Single substitutions in a minibinder against a MOSC domain-containing protein

A loop tyrosine, set beside a cluster of arginines, marked the site studied here on a MOSC domain-containing protein from a Rhodospirillaceae bacterium. All structures and effects on binding are estimates from computer modelling, and none was measured.

Target sequence: MIKGRVVSLFTTPNGANKMISANHLSCVAGKGIEGDRYALGTGTYSKKPEPGRQLTIIEIEELEALKDHTNISCLPEQCRRNVISEGIRLNDLIGKIISIGTVQLRVHRLCQPCGYLEGKLKKPGLKDALWDKGGVRCEVLNDGKIMVENDISLVE

Starting binder, 86 residues: DKELEKEFEEFVEKNILPRVSKYSGKRGKELKKRVKKLIKEYEKEAKKVKSVNELIDLIDELMQDIYIAAEELGLSKTSKGELENN

This is the structural model for those sequences.
Amino acid sequence: MIKGRVVSLFTTPNGANKMISANHLSCVAGKGIEGDRYALGTGTYSKKPEPGRQLTIIEIEELEALKDHTNISCLPEQCRRNVISEGIRLNDLIGKIISIGTVQLRVHRLCQPCGYLEGKLKKPGLKDALWDKGGVRCEVLNDGKIMVENDISLVE
Amino acid sequence: DKELEKEFEEFVEKNILPRVSKYSGKRGKELKKRVKKLIKEYEKEAKKVKSVNELIDLIDELMQDIYIAAEELGLSKTSKGELENN
């Protein structure tokens, strides 16, 4: 059985703000994370609903490997993802349904790093170093709460 | 914000248009058409952006829409975006 865990959680109510560490995320089916910029419609554009915009996850191992292999540091709060996971290989789960605590998520696609962010962080090479390693975009399938230390597992 | 709007335009001109312009053939022409439409839509939102963080998110969403279009046209075998690495 593949089983990971939640290391840390982030949201922001306004796209203008830095990501804010949270102890839990309140998820709403078909909408995303309550209080997060995507669900609130503040500061981020979506001309067409896209389920993969609802919740993002990156493996802490990818951030650690980035530092080890390239000496580029990208802290969890800088990567603008909602969930930081440990112990589960998310790239292998595209198209699958996973659970985090009681919340089920469909893993839609890889979340590629943004070249504009690389320039603003002044970290040349960041986009290339995290290519295919920037986590996944997910759809929230049911209401519930995700908490730090929740298990992450494949639902079949 | 005119400065952020200009940064959006510069990113498009330097990072998106050159890569899309390398595609030819029927599927490449269709990708170019869809990308041009996407850029016009996102330009309207770029006028409303008031912060670097908002612009980061906006560009990230634009690139995801471009990757989806490329995938739909069979120009990518995985979620890996040809526009970024090829």

In the starting model, the binder's third helix supplied most of the interface. Its Asp57, Asp60, Glu61 and Asp65 formed salt bridges with the cluster of target Arg37, Arg53, Arg80 and Arg137. Binder Tyr42, Glu45 and Leu58 lay against the loop tyrosine, target Tyr45, while binder Phe11, Leu55, Ile56 and Ile59 gathered around target Tyr116. Each mutant carried one change to the current lead, the best design up to that point, and was compared with it.

Mutant 1. Our reading of E84K was that it probably made no real difference to predicted affinity. Glu84, in the binder's C-terminal loop, had only grazed target Trp131, and lysine found no lasting partner. Binder Asn53 lost its hydrogen bond to target Arg80, and binder Lys80 left Trp131, with no evident cost. The starting design remained the lead.

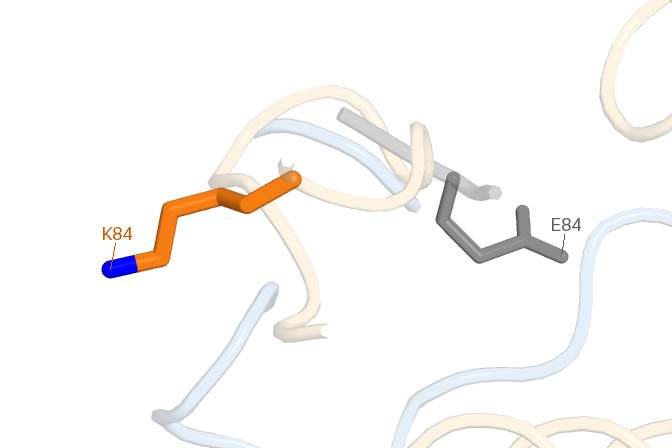
E84K, with the old binder overlaid on the new pose and no target residue near enough to draw; close-ups show the old side chain in gray, the new in orange and target residues in blue. In every panel, a dashed line is a polar contact in that particular model; the description keeps to bonds found in a majority of the models.

Mutant 2. In this binder, S51A was predicted to boost binding. Position 51, in the loop before the third helix, rested against target Ala16 as either serine or alanine. Dropping the hydroxyl may have suited that small nonpolar neighbour. The gain could also have arisen elsewhere, since binder Glu41 now touched and hydrogen-bonded to target Tyr45, and binder Asp60 paired with target Arg81. The change was carried forward.

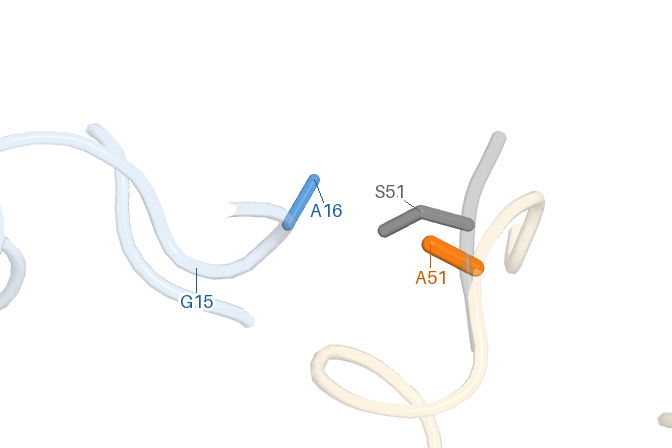
S51A beside target Gly15 and Ala16.

Mutant 3. The binder was modified through Q64D, and its predicted affinity rose. Gln64, on the third helix, had lain against target Gly52, Arg109 and Arg137 and hydrogen-bonded to Arg109. Aspartate formed salt bridges with Arg53, Arg109 and Arg137, suggesting that a negative charge suited this basic patch better than a neutral amide. The pose also shifted: binder Asp60 gained contact with target Cys114 and a salt bridge to Arg137, while binder Glu41 left target Tyr45. The mutant, bearing S51A and Q64D, became the current lead.

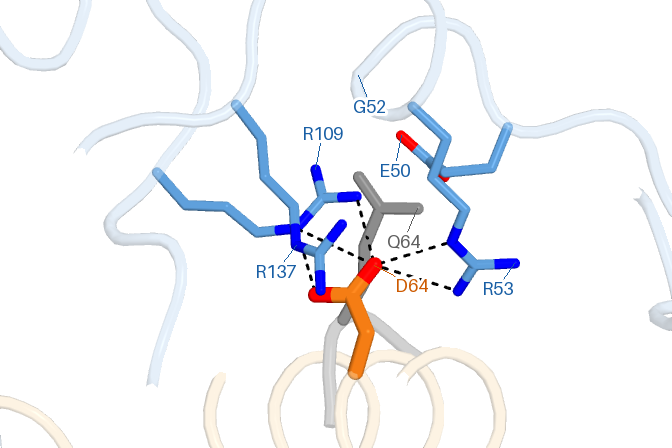
Q64D among target Glu50, Gly52, Arg53, Arg109 and Arg137.

Mutant 4. For N53Q, the prediction pointed to a probable loss in affinity. Asn53, near the start of the third helix, had touched target Ala16 and Arg80 and hydrogen-bonded to the Ala16 backbone. The longer glutamine also reached Asn17 and Lys18 but gave up that bond. Placement of the amide apparently mattered more than breadth of contact, and asparagine was retained.

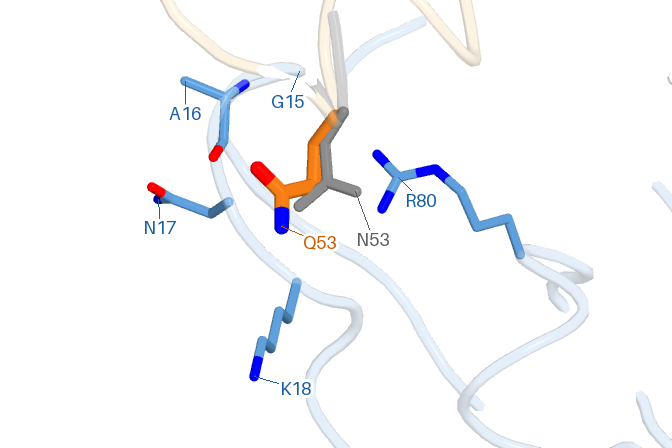
N53Q with target Gly15, Ala16, Asn17, Lys18 and Arg80.

Mutant 5. In this background, E61D reduced modelled binding. Glu61, midway along the third helix, had hydrogen-bonded to the backbone of target Tyr45 and Ser46 and formed a salt bridge with Arg53. Aspartate kept the Tyr45 bond and added bonds to Tyr38 and Thr44, but lost Ser46 and Arg53. With the charge unchanged, the likely cause was a side chain too short to span both loop and arginine. The lead kept Glu61.

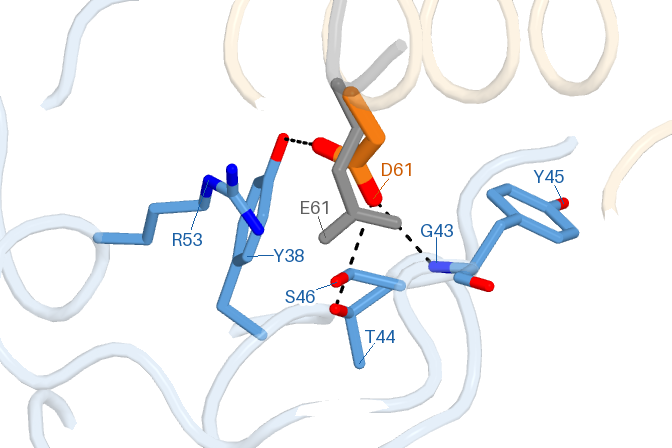
E61D with target Tyr38, Gly43, Thr44, Tyr45, Ser46 and Arg53.

Mutant 6. With E45F introduced, the binder's predicted affinity fell. Glutamate and phenylalanine at this position on the second helix both lay against target Tyr45, so the aromatic ring acquired no new partner. Binder Glu41 gained contact with target Lys47, and binder Asp60 lost contact with target Cys114. These differences did not clearly explain the decline, and the change was discarded.

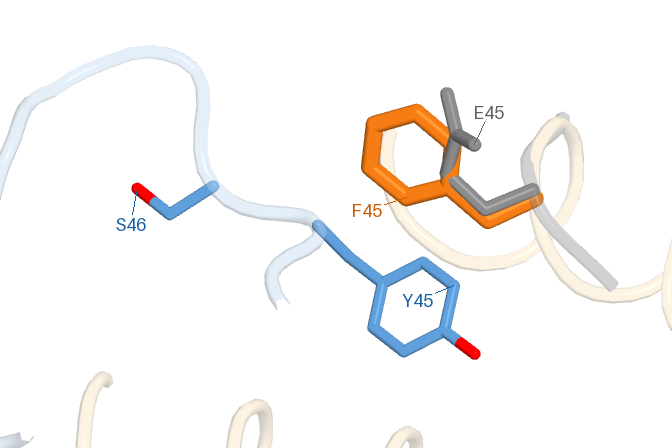
E45F beside target Tyr45 and Ser46.

Mutant 7. We read E54V as probably neutral for predicted affinity. Glu54, on the third helix, had contacted target Gly15 and Ala16, with a hydrogen bond between its backbone and that of Gly15. Valine lost the bond but kept both neighbours and added Tyr45, perhaps an even trade. Binder Asp60 again left target Cys114, so that loss alone did not appear costly. The current lead stood.

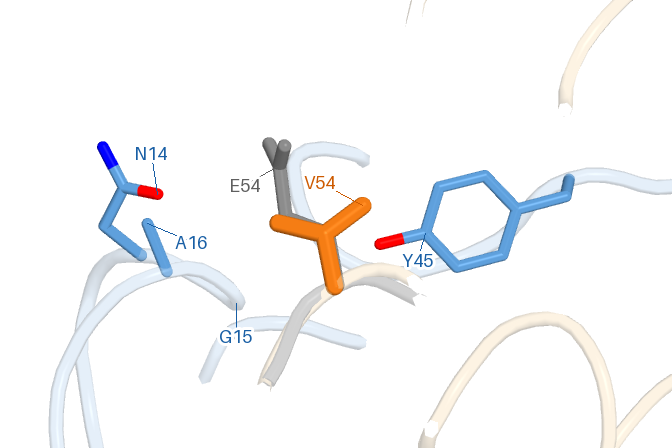
E54V with target Asn14, Gly15, Ala16 and Tyr45.

Mutant 8. In this binder, D57E was predicted to weaken binding severely. Asp57, on the third helix, had sat against target Arg37 and formed salt bridges with Arg37 and Arg80. Glutamate kept those bridges but lay against Gly15 and Arg80 instead. Binder Glu54 lost its packing against Gly15, and binder Asp60 parted from target Cys114 and Arg137. One extra methylene seemed enough to disturb the seating of neighbouring residues. Aspartate was retained.

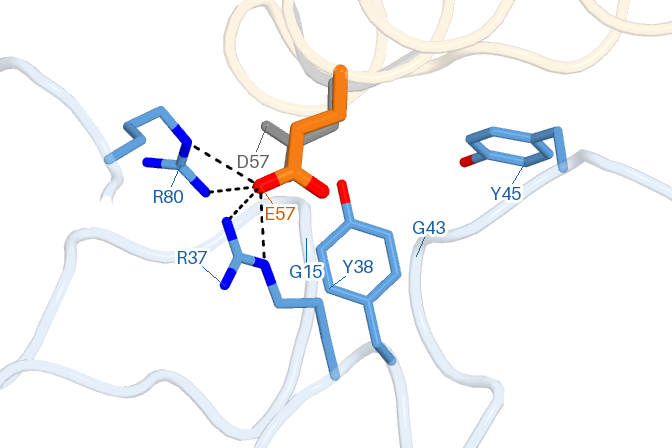
D57E with target Gly15, Arg37, Tyr38, Gly43, Tyr45 and Arg80.

Mutant 9. The binder was altered by L4I, and its computed affinity dropped. Leu4, on the first helix, had only brushed target Tyr116, and isoleucine made no persistent target contact. Nearby, binder Glu7 lost its salt bridge to target Lys120. Branching closer to the backbone may have changed how this helix sat, an indirect effect that would explain a cost at so marginal a position. The change was not kept.

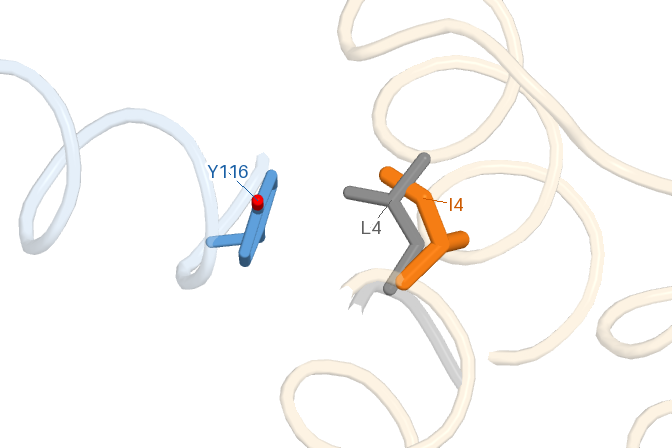
L4I near target Tyr116.

Mutant 10. E84K, now placed in the lead bearing S51A and Q64D, again probably made no real difference to predicted affinity. Here the loop residue Glu84 had rested on target Trp131, whereas lysine had no stable contact. That interaction evidently contributed little, and the lead was unchanged.

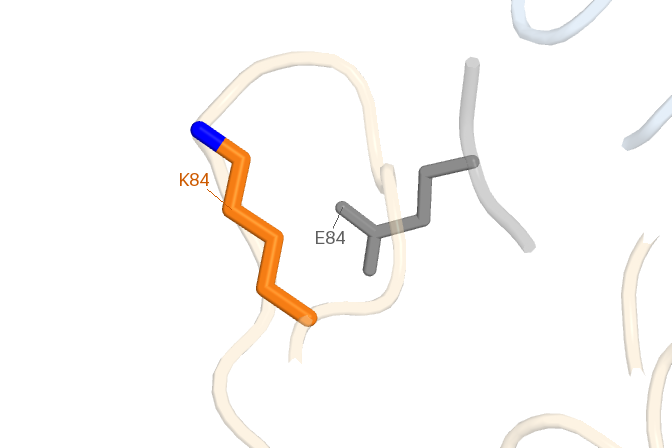
E84K, with the old binder overlaid on the new pose and no target residue close enough to be shown.

Mutant 11. In this background, Y67M was predicted to reduce binding. Tyr67, late in the third helix, had packed against target Gln112 and Trp131. Methionine only skimmed Gln112, and binder Asp60 lost its contacts with target Cys114 and Arg137. A broad, rigid ring probably filled the space beside the tryptophan better than a flexible thioether. Tyrosine stayed.

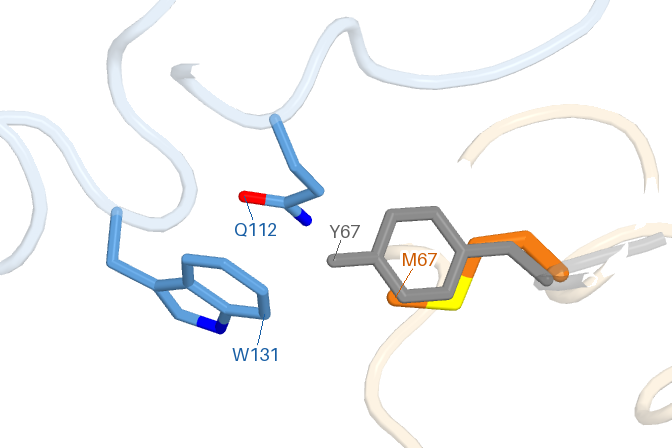
Y67M beside target Gln112 and Trp131.

Mutant 12. When the binder received D57W, its modelled affinity declined. Tryptophan contacted target Gly15, Met19, Arg37 and Arg80 and hydrogen-bonded to the Gly15 backbone, but could not replace the salt bridges of Asp57. As with D57E, binder Glu54 no longer packed against Gly15. The penalty was smaller than for glutamate, possibly because binder Asp60 kept its partners. Both results suggested that this position needed a short side chain, and the lead kept Asp57.

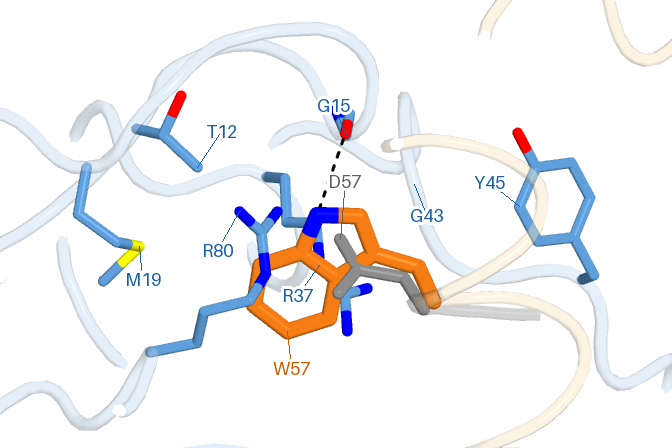
D57W with target Thr12, Gly15, Met19, Arg37, Gly43, Tyr45 and Arg80.

Mutant 13. Our assessment of E84I was that predicted affinity probably stayed the same. Isoleucine lost the contact that Glu84 had made with target Trp131 and formed no steady replacement. Acidic, basic and hydrophobic side chains had thus fared alike at this loop position. The change was not adopted.

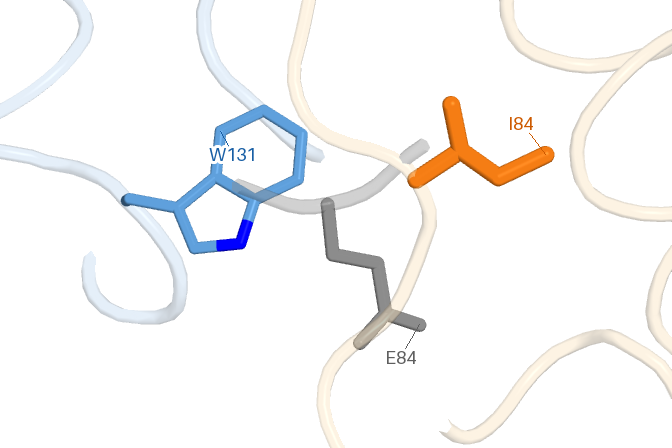
E84I near target Trp131.

Mutant 14. In this binder, I68V lowered predicted binding. Ile68, on the third helix, had lain against target Glu50 and Arg109, whereas valine, smaller by one carbon, reached only Arg109. The extra length probably helped cover the nonpolar stems of these charged residues. Isoleucine was retained.

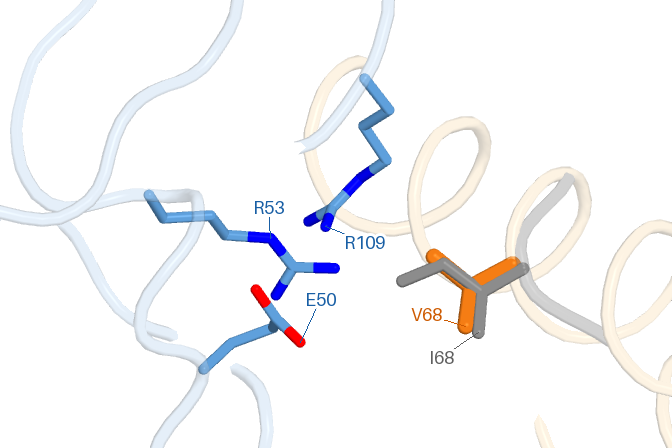
I68V with target Glu50, Arg53 and Arg109.

Mutant 15. The binder was modified through K77L, and its predicted affinity increased. Lys77, in the C-terminal loop, had made no sustained target contact, and leucine only lightly touched Trp131. However, binder Ser79 now lay against Trp131 and hydrogen-bonded to target Asp128 and, through backbone, to Lys127. Binder Glu7 lost its packing against target Tyr116. Replacing the charged side chain may have let the loop settle onto the target, making the benefit largely indirect. The change was kept.

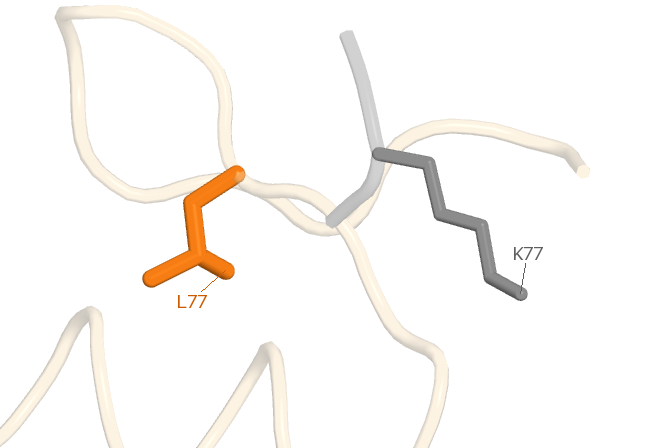
K77L, with the old binder overlaid on the new pose and no target residue within drawing range.

The best design overall combined S51A, Q64D and K77L. It was predicted to bind far better than the starting design, and its interface was modelled with confidence.

Final binder: DKELEKEFEEFVEKNILPRVSKYSGKRGKELKKRVKKLIKEYEKEAKKVKAVNELIDLIDELMDDIYIAAEELGLSLTSKGELENN

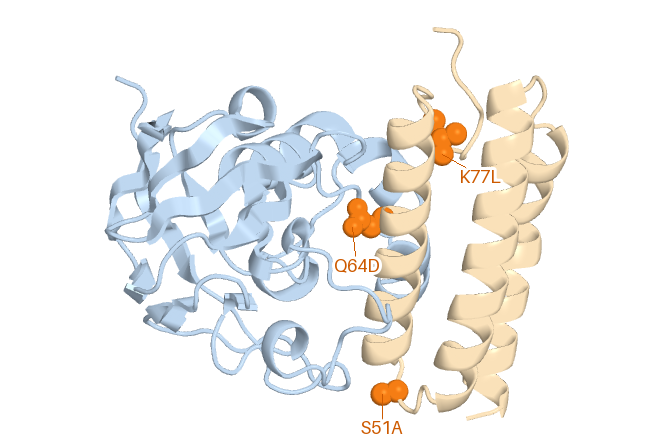
The final complex, with the target in pale blue, the binder in pale orange and side chains that differ from the start as orange spheres.

For this target, the predictions favored a helix presenting carboxylates of matched length to the arginine cluster: binder Asp57 for target Arg37 and Arg80, Asp64 for Arg53, Arg109 and Arg137, and the longer Glu61 for the loop around Tyr45. Binder Asp60 and Asp65 added salt bridges, and Phe11, Leu55, Ile56 and Ile59 covered target Tyr116, although none of these was varied. Around this core, the models preferred alanine at binder position 51 and a short amide at 53 beside target Ala16, an aromatic ring at 67 against target Trp131, isoleucine at 68, and leucine at 77 in the loop approaching Trp131. Binder positions 54 and 84 tolerated the changes tried. The predictions argued against lengthening binder residues 53 or 57, shortening 61 or 68, removing the ring at 67, or introducing isoleucine at 4 or phenylalanine at 45.